The nanobody covers a patch of helix and loop on a ROK family protein from Antarcticibacterium sp. 1MA-6-2, where exposed hydrophobic side chains lie among charged and polar ones. All structures and outcomes here are computed, so they describe what a model expects of binding and not what has been measured.

The target, possibly one domain of the full protein, is: MKINKTRPVTIGVDIGGSHVSCAALNHETYKPIPGSLFTGKVDSKASKDSILRQWSEVINKVLLKVENEEISGIGIAMPGPFNYDRGIALFKTNDKYETLYNVSIVQELPKFITLPQLPIRFLNDASSFGIGGGLQYNLGANTRIIALTLGTRFWSSFY

The starting nanobody is: QVQLQESGGGLVQAGGSLRLSCAASGTILSLNYVGWYRQAPGKERELVAGITSYGVTVYADSVKGRFTISRDNAKNTVYLQMNSLKPEDTAVYYCAVNDPSARYYRYRSFYWGQGTQVTVSS

Here is the predicted structure of the unmutated complex.
């Protein structure tokens, strides 16, 4: 039994309009931690707290799966409109996630997750895709977004 | 200084119940993530149940449906109700609370109690 071996992992989250996906990847190998991919449905028309609970349920499953690993942070591929530098949602009336308008996700989401001190970074699809390189995993419909979230530029932003 | 004191452990027959308590000073448990962890001889410490500041609960698969974490904010105390106990639940049980000053990427940066022994006989 190996004791005290630490490997850095990064938690990648893909926020879609009706689903959230989350996985952990080993920073050195860019491979997913076995069994760490979880996906859940999200009611994007729900209240702020309900949406954050739905997102956090999936994130917390991944955090549990890798509870013995050193975790460098959480990267979230977030749909626009969103202020990625400040972590503030800008979804408008009649958009998916409209109840998150002007909500600081960086301040509120930690209240729902089991490791609230983790740094959180937000990425958009286009920026993450172009910078993260071509790593792809057969993880179903969300493979592209998770690969972008766990790309080397994103990983470097936590170190 | 943060101090956590567990109580409620003991010897119980399989199928029985115990209620563990974690009382805290130097921190407000309702503002933090609090977890119950356990360690059996020769094994790594593992999460049993956790509760976030906004009341999201998590459970290890091995205890789902049998254990319930709850919080009494007025008493600054977190509980673990353990029902349908099995010999495999025998371990030292620890309360932990997140250290807000710890480096964010280190999962093990918690304040820990000293632990309470739970022994489940067959």
């Amino acid at each position: 039994m190996k004791i005290n071996k630490t490997r850095p992992v990064t938690i990648g989250v893909d926020i879609g309009g009706s689903h959230v996906s989350c996985a952990a990847l080993n920073h050195e190998t860019y491979k997913p931690i076995p069994g760490s991919l979880f996906t859940g449905k999200v009611d994007s028309k729900a209240s702020k707290d309900s949406i954050l609970r739905q997102w956090s349920e999936v994130i917390n499953k991944v955090l549990l799966k890798v509870e013995n690993e050193e975790i460098s942070g959480i990267g979230i591929a977030m749909p626009g409109p969103f202020n990625y530098d400040r972590g503030i949602a800008l979804f408008k009336t009649n958009d998916k996630y409209e109840t998150l308008y002007n909500v600081s996700i960086v301040q509120e989401l930690p209240k729902f997750i089991t490791l609230p001190q983790l740094p959180i970074r937000f990425l958009n699809d286009a920026s993450s895709f172009g910078i993260g390189g071509g790593l792809q995993y057969n993880l179903g419909a969300n493979t592209r977004i998770i690969a972008l979230t766990l790309g080397t530029r994103f990983w470097s932003s936590f170190y | 200084q943060v101090q956590l004191q567990e109580s409620g452990g003991g010897l119980v027959q399989a199928g029985g119940s115990l209620r563990l308590s974690c009382a805290a000073s130097g921190t407000i448990l309702s503002l933090n993530y609090v977890g119950w962890y356990r360690q059996a001889p020769g094994k790594e410490r593992e999460l049993v149940a956790g509760i976030t500041s906004y009341g999201v609960t998590v459970y290890a698969d091995s205890v789902k449906g049998r254990f319930t974490i709850s919080r009494d904010n007025a008493k600054n105390t977190v509980y673990l109700q353990m029902n349908s106990l099995k010999p495999e639940d025998t371990a030292v049980y620890y309360c932990a609370v997140n250290d807000p000053s710890a480096r964010y990427y280190r999962y093990r940066s918690f304040y820990w109690g000293q632990g309470t022994q739970v022994t489940v006989s067959s």

Residues are numbered sequentially along each chain, not by an antibody scheme. Initially, CDR2 lies against the helix carrying the target's Lys111 and Phe112, CDR1 meets the following loop at Thr114 and Pro116, and CDR3 and the framework reach the target around Glu67. Each design is made from, and compared with, the incumbent, meaning the best design so far.

The first design introduces Thr52→Met + Tyr54→Glu + Asp99→Thr, and predicted affinity decreases sharply. In CDR2, Thr52 and the backbone of Tyr54 originally hydrogen-bond to the backbone of target Lys111, and both side chains rest on Phe112. The variant sits differently: Met52 retains only Phe112, Glu54 grazes Lys111, and Thr99 in CDR3 loses a faint contact with target Gln117. The disrupted CDR2 is the likely cause, although no single change is isolated.

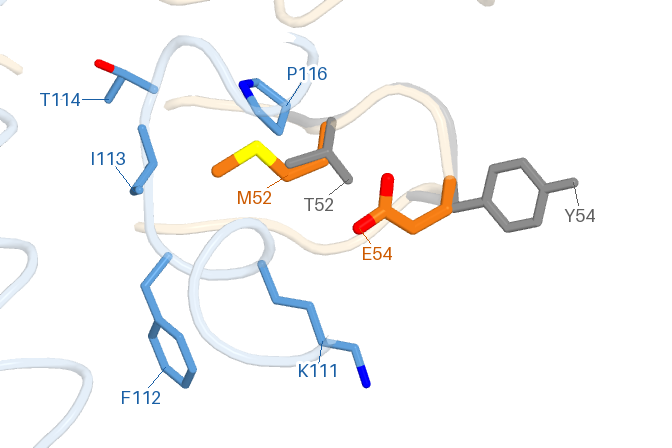
Thr52→Met + Tyr54→Glu near target Lys111, Phe112 and Thr114, with the old binder laid onto the new pose, old side chains in gray, new ones in orange and target residues in blue. These views use one predicted model apiece and draw its polar contacts as dashes; the discussion ignores those that don't recur across predictions.

Tyr33→Lys is computed to be strongly unfavorable. The CDR1 tyrosine lies against the target's Thr114 and Pro116, whereas with lysine the model cannot place the binder reliably. A flexible, charged chain is probably a poor substitute for a flat ring on this uncharged stretch.

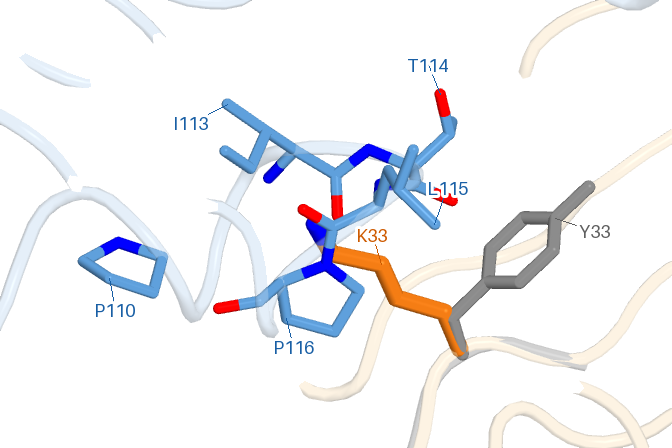
Tyr33→Lys beside target Thr114 and Pro116, with the variant laid onto the earlier pose.

With Tyr33→Pro, predicted affinity falls steeply, and again no dependable complex emerges. Proline is nonpolar, but it may be too short to cover the target's Thr114 and Pro116, and it also constrains the CDR1 backbone.

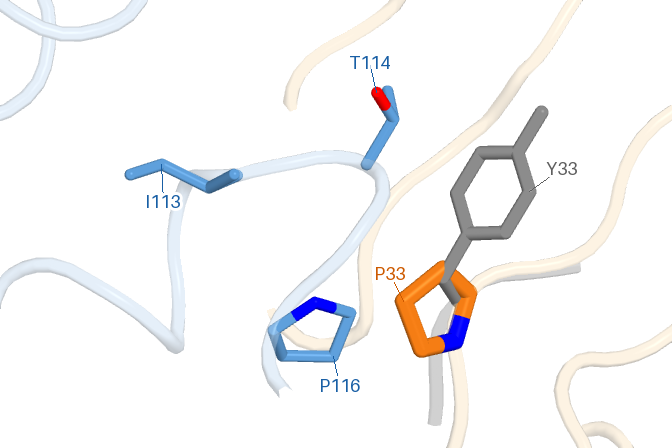
Tyr33→Pro with target Ile113, Thr114 and Pro116.

Tyr104→Trp leaves predicted affinity essentially unchanged, and the incumbent stays. This CDR3 tyrosine only brushes target Gln117, and tryptophan is just as loosely associated with Ile71 and Ser72. The larger ring apparently finds no close fit.

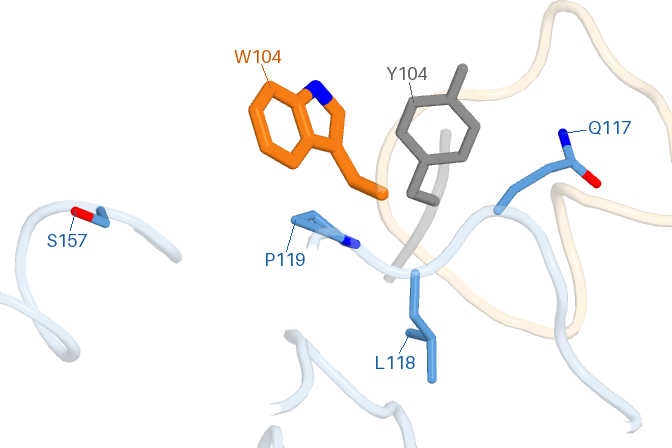
Tyr104→Trp near target Gln117, Leu118 and Pro119.

The combination Tyr33→Trp + Gly55→Asp + Tyr107→Thr is computed to be highly unfavorable. It replaces the ring on target Thr114 and Pro116 with a bulkier one, adds a CDR2 charge near target Arg53, and removes a CDR3 ring from target Glu67. The resulting pose is too uncertain to show which change matters.

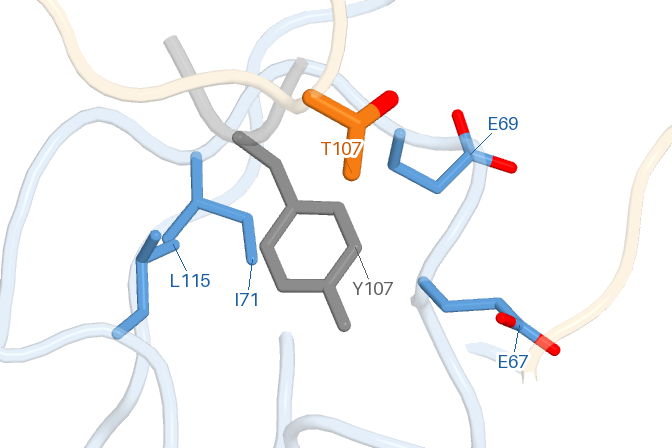
Tyr107→Thr near target Glu67 and Ile71, with the variant laid onto the earlier pose.

Val58→Thr brings a large decrease in predicted affinity. Valine, at the end of CDR2, fits against the target's Asn60 and Thr114, but the threonine variant has no well-defined placement. Because the side chains are nearly the same size, the inference is that the site needs a nonpolar group and cannot satisfy a hydroxyl, despite its polar neighbors.

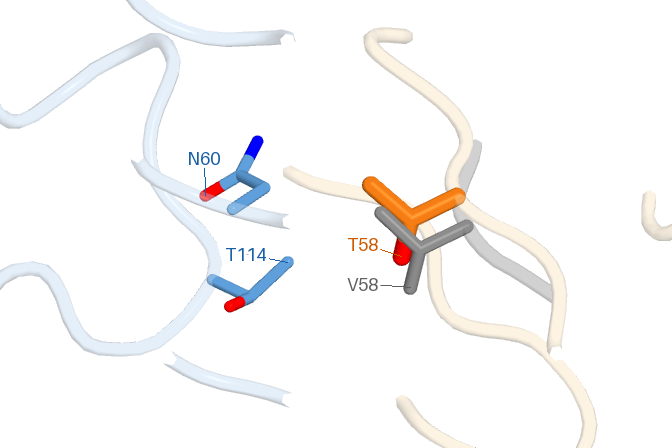
Val58→Thr with target Asn60 and Thr114.

Tyr105→His is computed to be roughly neutral and is not retained. The CDR3 tyrosine contacts the target's Ile71 and Ser72, while histidine makes no lasting contact. Meanwhile binder Asn98 settles against target Gln117 and binder Tyr104 against Leu115, suggesting that the loop can trade one contact for another.

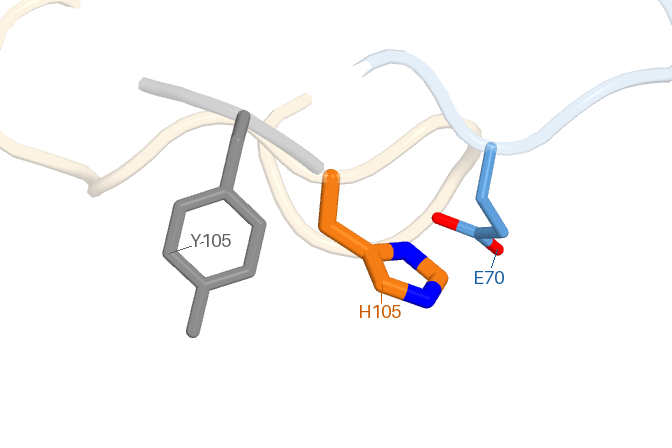
Tyr105→His near target Glu70, with the old binder laid onto the new pose.

For Tyr33→Thr + Tyr104→Thr + Arg108→Tyr, predicted affinity decreases greatly. Thr33 scarcely reaches target Pro116, Thr104 remains peripheral, and position 108 is out of steady contact before and after. The binder shifts, and its Thr52 loses the hydrogen bond to target Lys111 and the packing against Phe112 and Ile113. The ring at position 33 may help hold CDR2 in place, though the other changes could contribute.

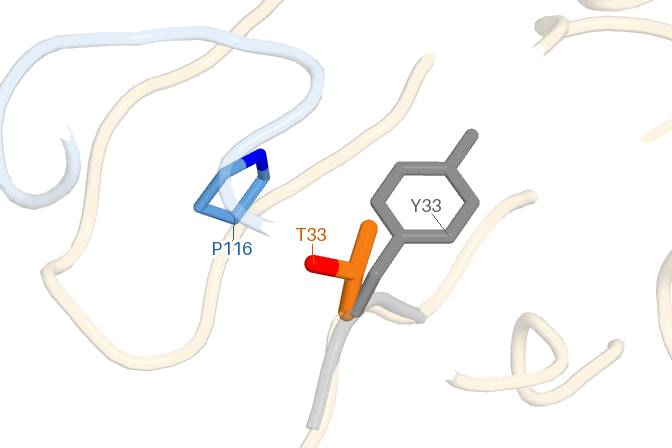
Tyr33→Thr near target Pro116, with the old binder laid onto the new pose.

Thr52→Asn is computed to be very unfavorable, leaving the binder without a credible pose. Threonine hydrogen-bonds to the backbone of target Lys111 while nestling against Phe112, Ile113 and Thr114. Asparagine can also donate a hydrogen bond, but its different reach and lack of a methyl group probably prevent it from filling both roles.

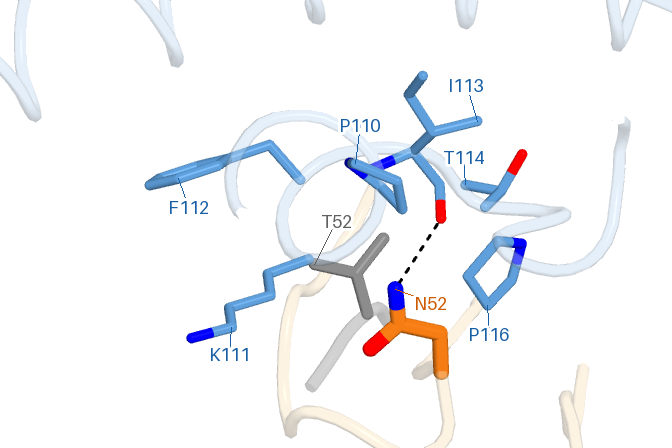
Thr52→Asn amid target Lys111, Phe112, Ile113 and Thr114.

With Gly55→Asp, predicted affinity increases, and this design becomes the incumbent. Aspartate, like glycine, makes only marginal contact with target Arg53, and the new hydrogen bond appears elsewhere, between the backbone of binder Ser109 and target Gln117. Long-range attraction to the arginine or a steadier CDR2 turn might help, but the local contacts do not explain the gain. The earlier loss with Asp55 present therefore probably arose from the changes accompanying it.

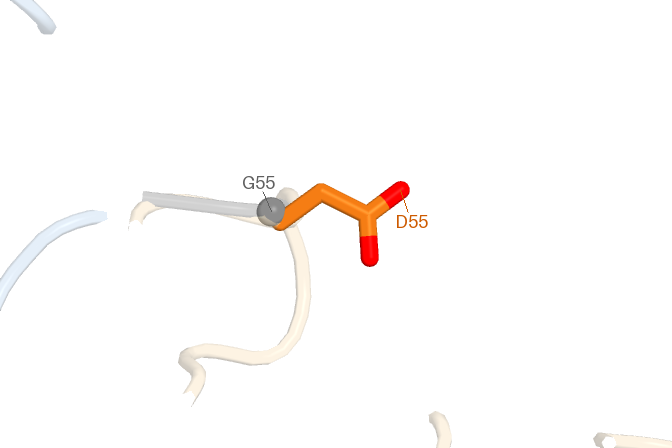
Gly55→Asp, with no target residue close enough to be drawn.

Thr52→Tyr + Ser53→Glu + Tyr104→Ser lowers predicted affinity drastically. The small hydroxyl-bearing residues at 52 and 53 both bond to the backbone of target Lys111, and binder Tyr104 lies on target Pro119 in the current incumbent. No trustworthy pose is found after the changes. Crowding against the target backbone is plausible, but cannot be separated from the loss of the CDR3 ring.

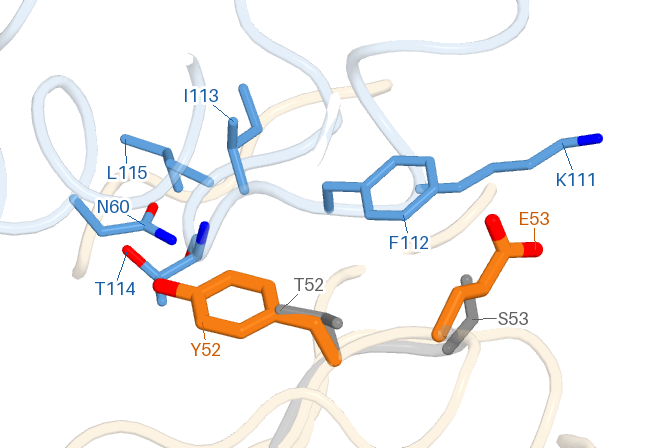
Thr52→Tyr + Ser53→Glu near target Lys111 and Phe112, with the variant laid onto the earlier pose.

Tyr54→Arg is computed to be favorable and is carried forward. Arginine preserves the backbone hydrogen bonds to the target's Arg53 and Lys111, as well as the packing on Lys111 and Phe112, and adds a salt bridge to Asp49. Its long stem seems to stand in for the ring, while the new charge pair may outweigh the proximity of the positive target Arg53.

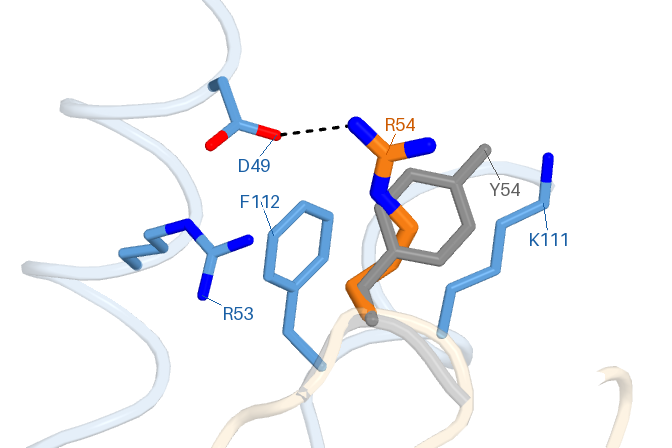
Tyr54→Arg among target Asp49, Arg53, Lys111 and Phe112.

Under Tyr33→Phe + Val34→Thr + Tyr105→Asn, predicted affinity increases, and all three changes enter the incumbent. Phe33 still covers target Thr114 and Pro116, so the tyrosine hydroxyl appears dispensable. Position 34 in CDR1 remains out of contact. Asn105 gives up the hydrogen bond to the backbone of target Gln117 and the packing on Gln117, Leu118 and Pro119 that Tyr105 has by this stage, while binder Tyr104 moves onto Leu115 and Gln117.

In the framework, Glu44 loses its hydrogen bond to target Asn68, and Glu46 approaches the like-charged target Glu67. These mixed gains and losses offer no clear explanation, and no change can be credited alone.

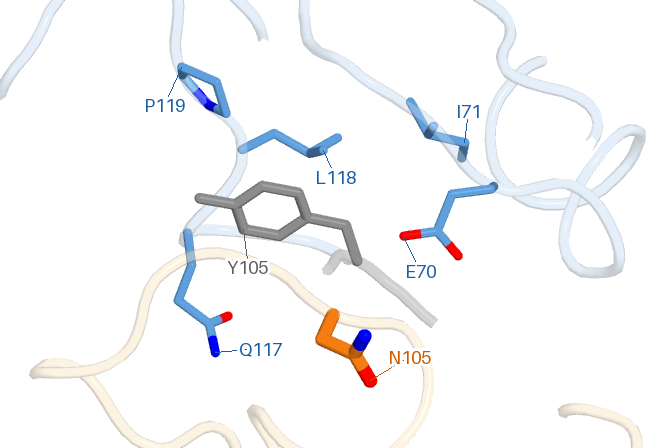
Tyr105→Asn near target Gln117, Leu118 and Pro119.

Thr52→Arg causes predicted affinity to drop severely, and the model no longer settles on a complex. A long, charged side chain presumably cannot occupy the space where threonine bonds to the backbone of target Lys111 and touches Phe112 and Ile113. Every replacement tried here is larger than threonine, consistent with a tight site.

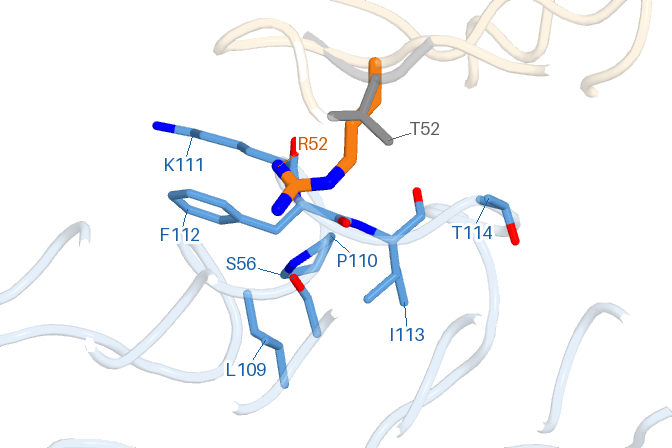
Thr52→Arg near target Lys111, Phe112 and Ile113, with the variant laid onto the earlier pose.

Arg106→Gly makes little difference to predicted affinity and is not adopted. In the incumbent, this CDR3 arginine hydrogen-bonds to target Asn68 and the backbone of Glu67. Glycine loses these contacts, but binder Glu44 regains its bond to Asn68, which may compensate.

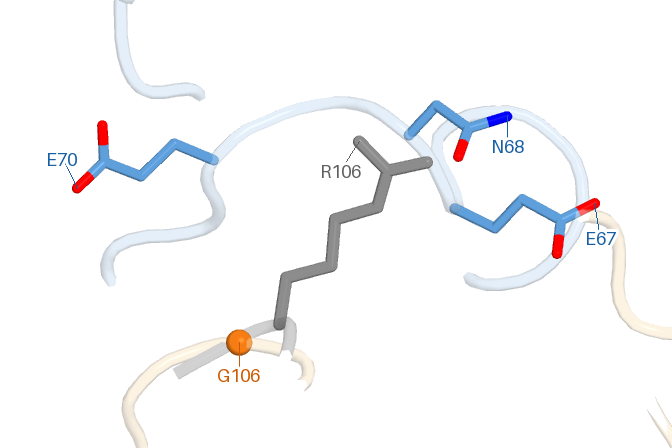
Arg106→Gly with target Glu67, Asn68 and Glu70.

The design Phe33→Thr + Arg103→Ile + Arg106→Phe is computed to be markedly unfavorable. Thr33 still touches target Thr114 and Pro116, though with a smaller side chain. In CDR3, Ile103 loses the arginine's hydrogen bond to the backbone of target Phe158, and Phe106 loses those to Glu67 and Asn68. Binder Tyr104 also leaves target Leu115, Gln117 and Leu118 for Pro119. New contacts from binder Thr52 and Tyr107 evidently do not make up the difference, whose source remains unresolved.

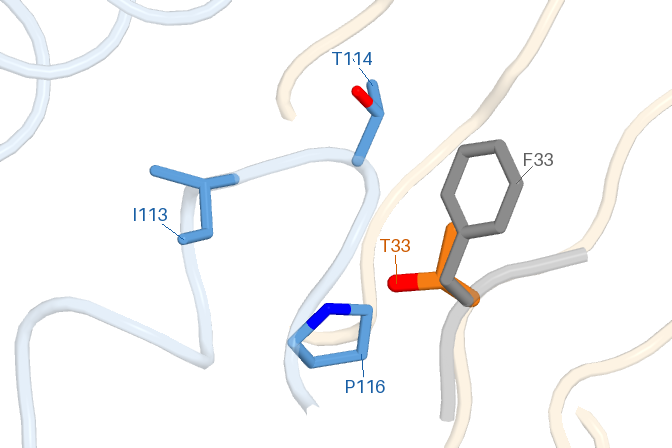
Phe33→Thr with target Ile113, Thr114 and Pro116.

With Arg106→Leu, predicted affinity holds about level, so the incumbent remains. Leucine rests on target Glu70 in place of the arginine's bonds to Glu67 and Asn68. Binder Glu44 again takes up Asn68, and binder Val56 gains contact with target Arg53. As with glycine, this edge of the interface seems to accept alternative arrangements.

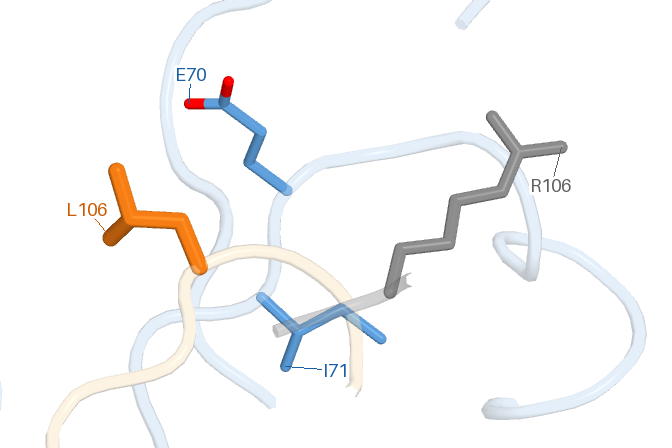
Arg106→Leu near target Glu70 and Ile71, with the old binder laid onto the new pose.

Asp99→Gln is computed to be unfavorable. The backbone of this CDR3 aspartate hydrogen-bonds to target Gln117, which the new glutamine merely skims. Since the lost bond belongs to the main chain, the aspartate side chain may act indirectly by shaping the loop.

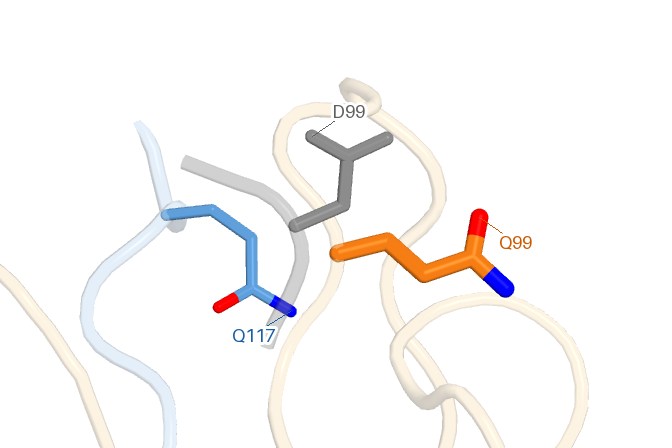
Asp99→Gln beside target Gln117.

The best design overall carries Tyr33→Phe + Val34→Thr + Tyr54→Arg + Gly55→Asp + Tyr105→Asn. Its interface is modelled with confidence, and its predicted affinity is far higher than that of the starting nanobody.

Its sequence is: QVQLQESGGGLVQAGGSLRLSCAASGTILSLNFTGWYRQAPGKERELVAGITSRDVTVYADSVKGRFTISRDNAKNTVYLQMNSLKPEDTAVYYCAVNDPSARYNRYRSFYWGQGTQVTVSS

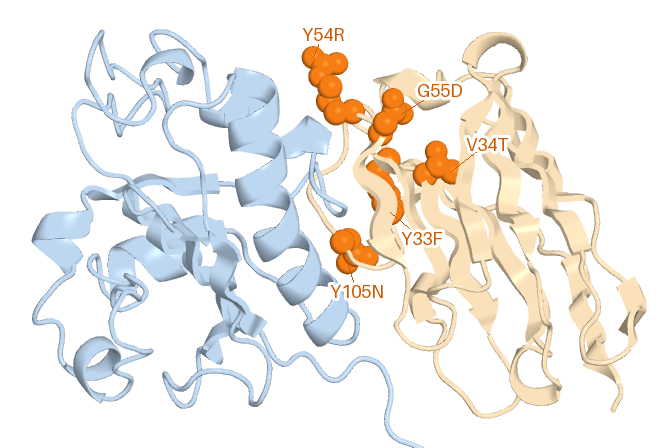
The final complex, with the target in pale blue, the binder in pale orange and side chains that differ from the start as orange spheres.

For this target, the predictions favor a close fit along its Lys111 to Gln117 segment. On the binder, that means a phenyl-sized ring at 33 over target Thr114 and Pro116, threonine at 52 against the Lys111 backbone, and nonpolar valine at 58. Binder Ser53 and Val56 support the same patch, although neither is tested alone. Aspartate is preferred to glycine at 55 and arginine to tyrosine at 54, but the salt bridge to target Asp49 is absent from the final model, so that explanation is tentative.

In CDR3, the predictions favor keeping Asp99, whose backbone joins that of binder Ser109 in bonding to target Gln117, while binder Tyr104 and Phe110 cover target Leu115. Positions 104, 105 and 106 tolerate the single changes tried, apparently because these contacts are weak or replaceable. The changes to avoid are lysine or proline at 33, larger side chains at 52, a hydroxyl at 58 and glutamine at 99. Threonine and tryptophan at 33 are also suspect, though each appears only alongside other changes.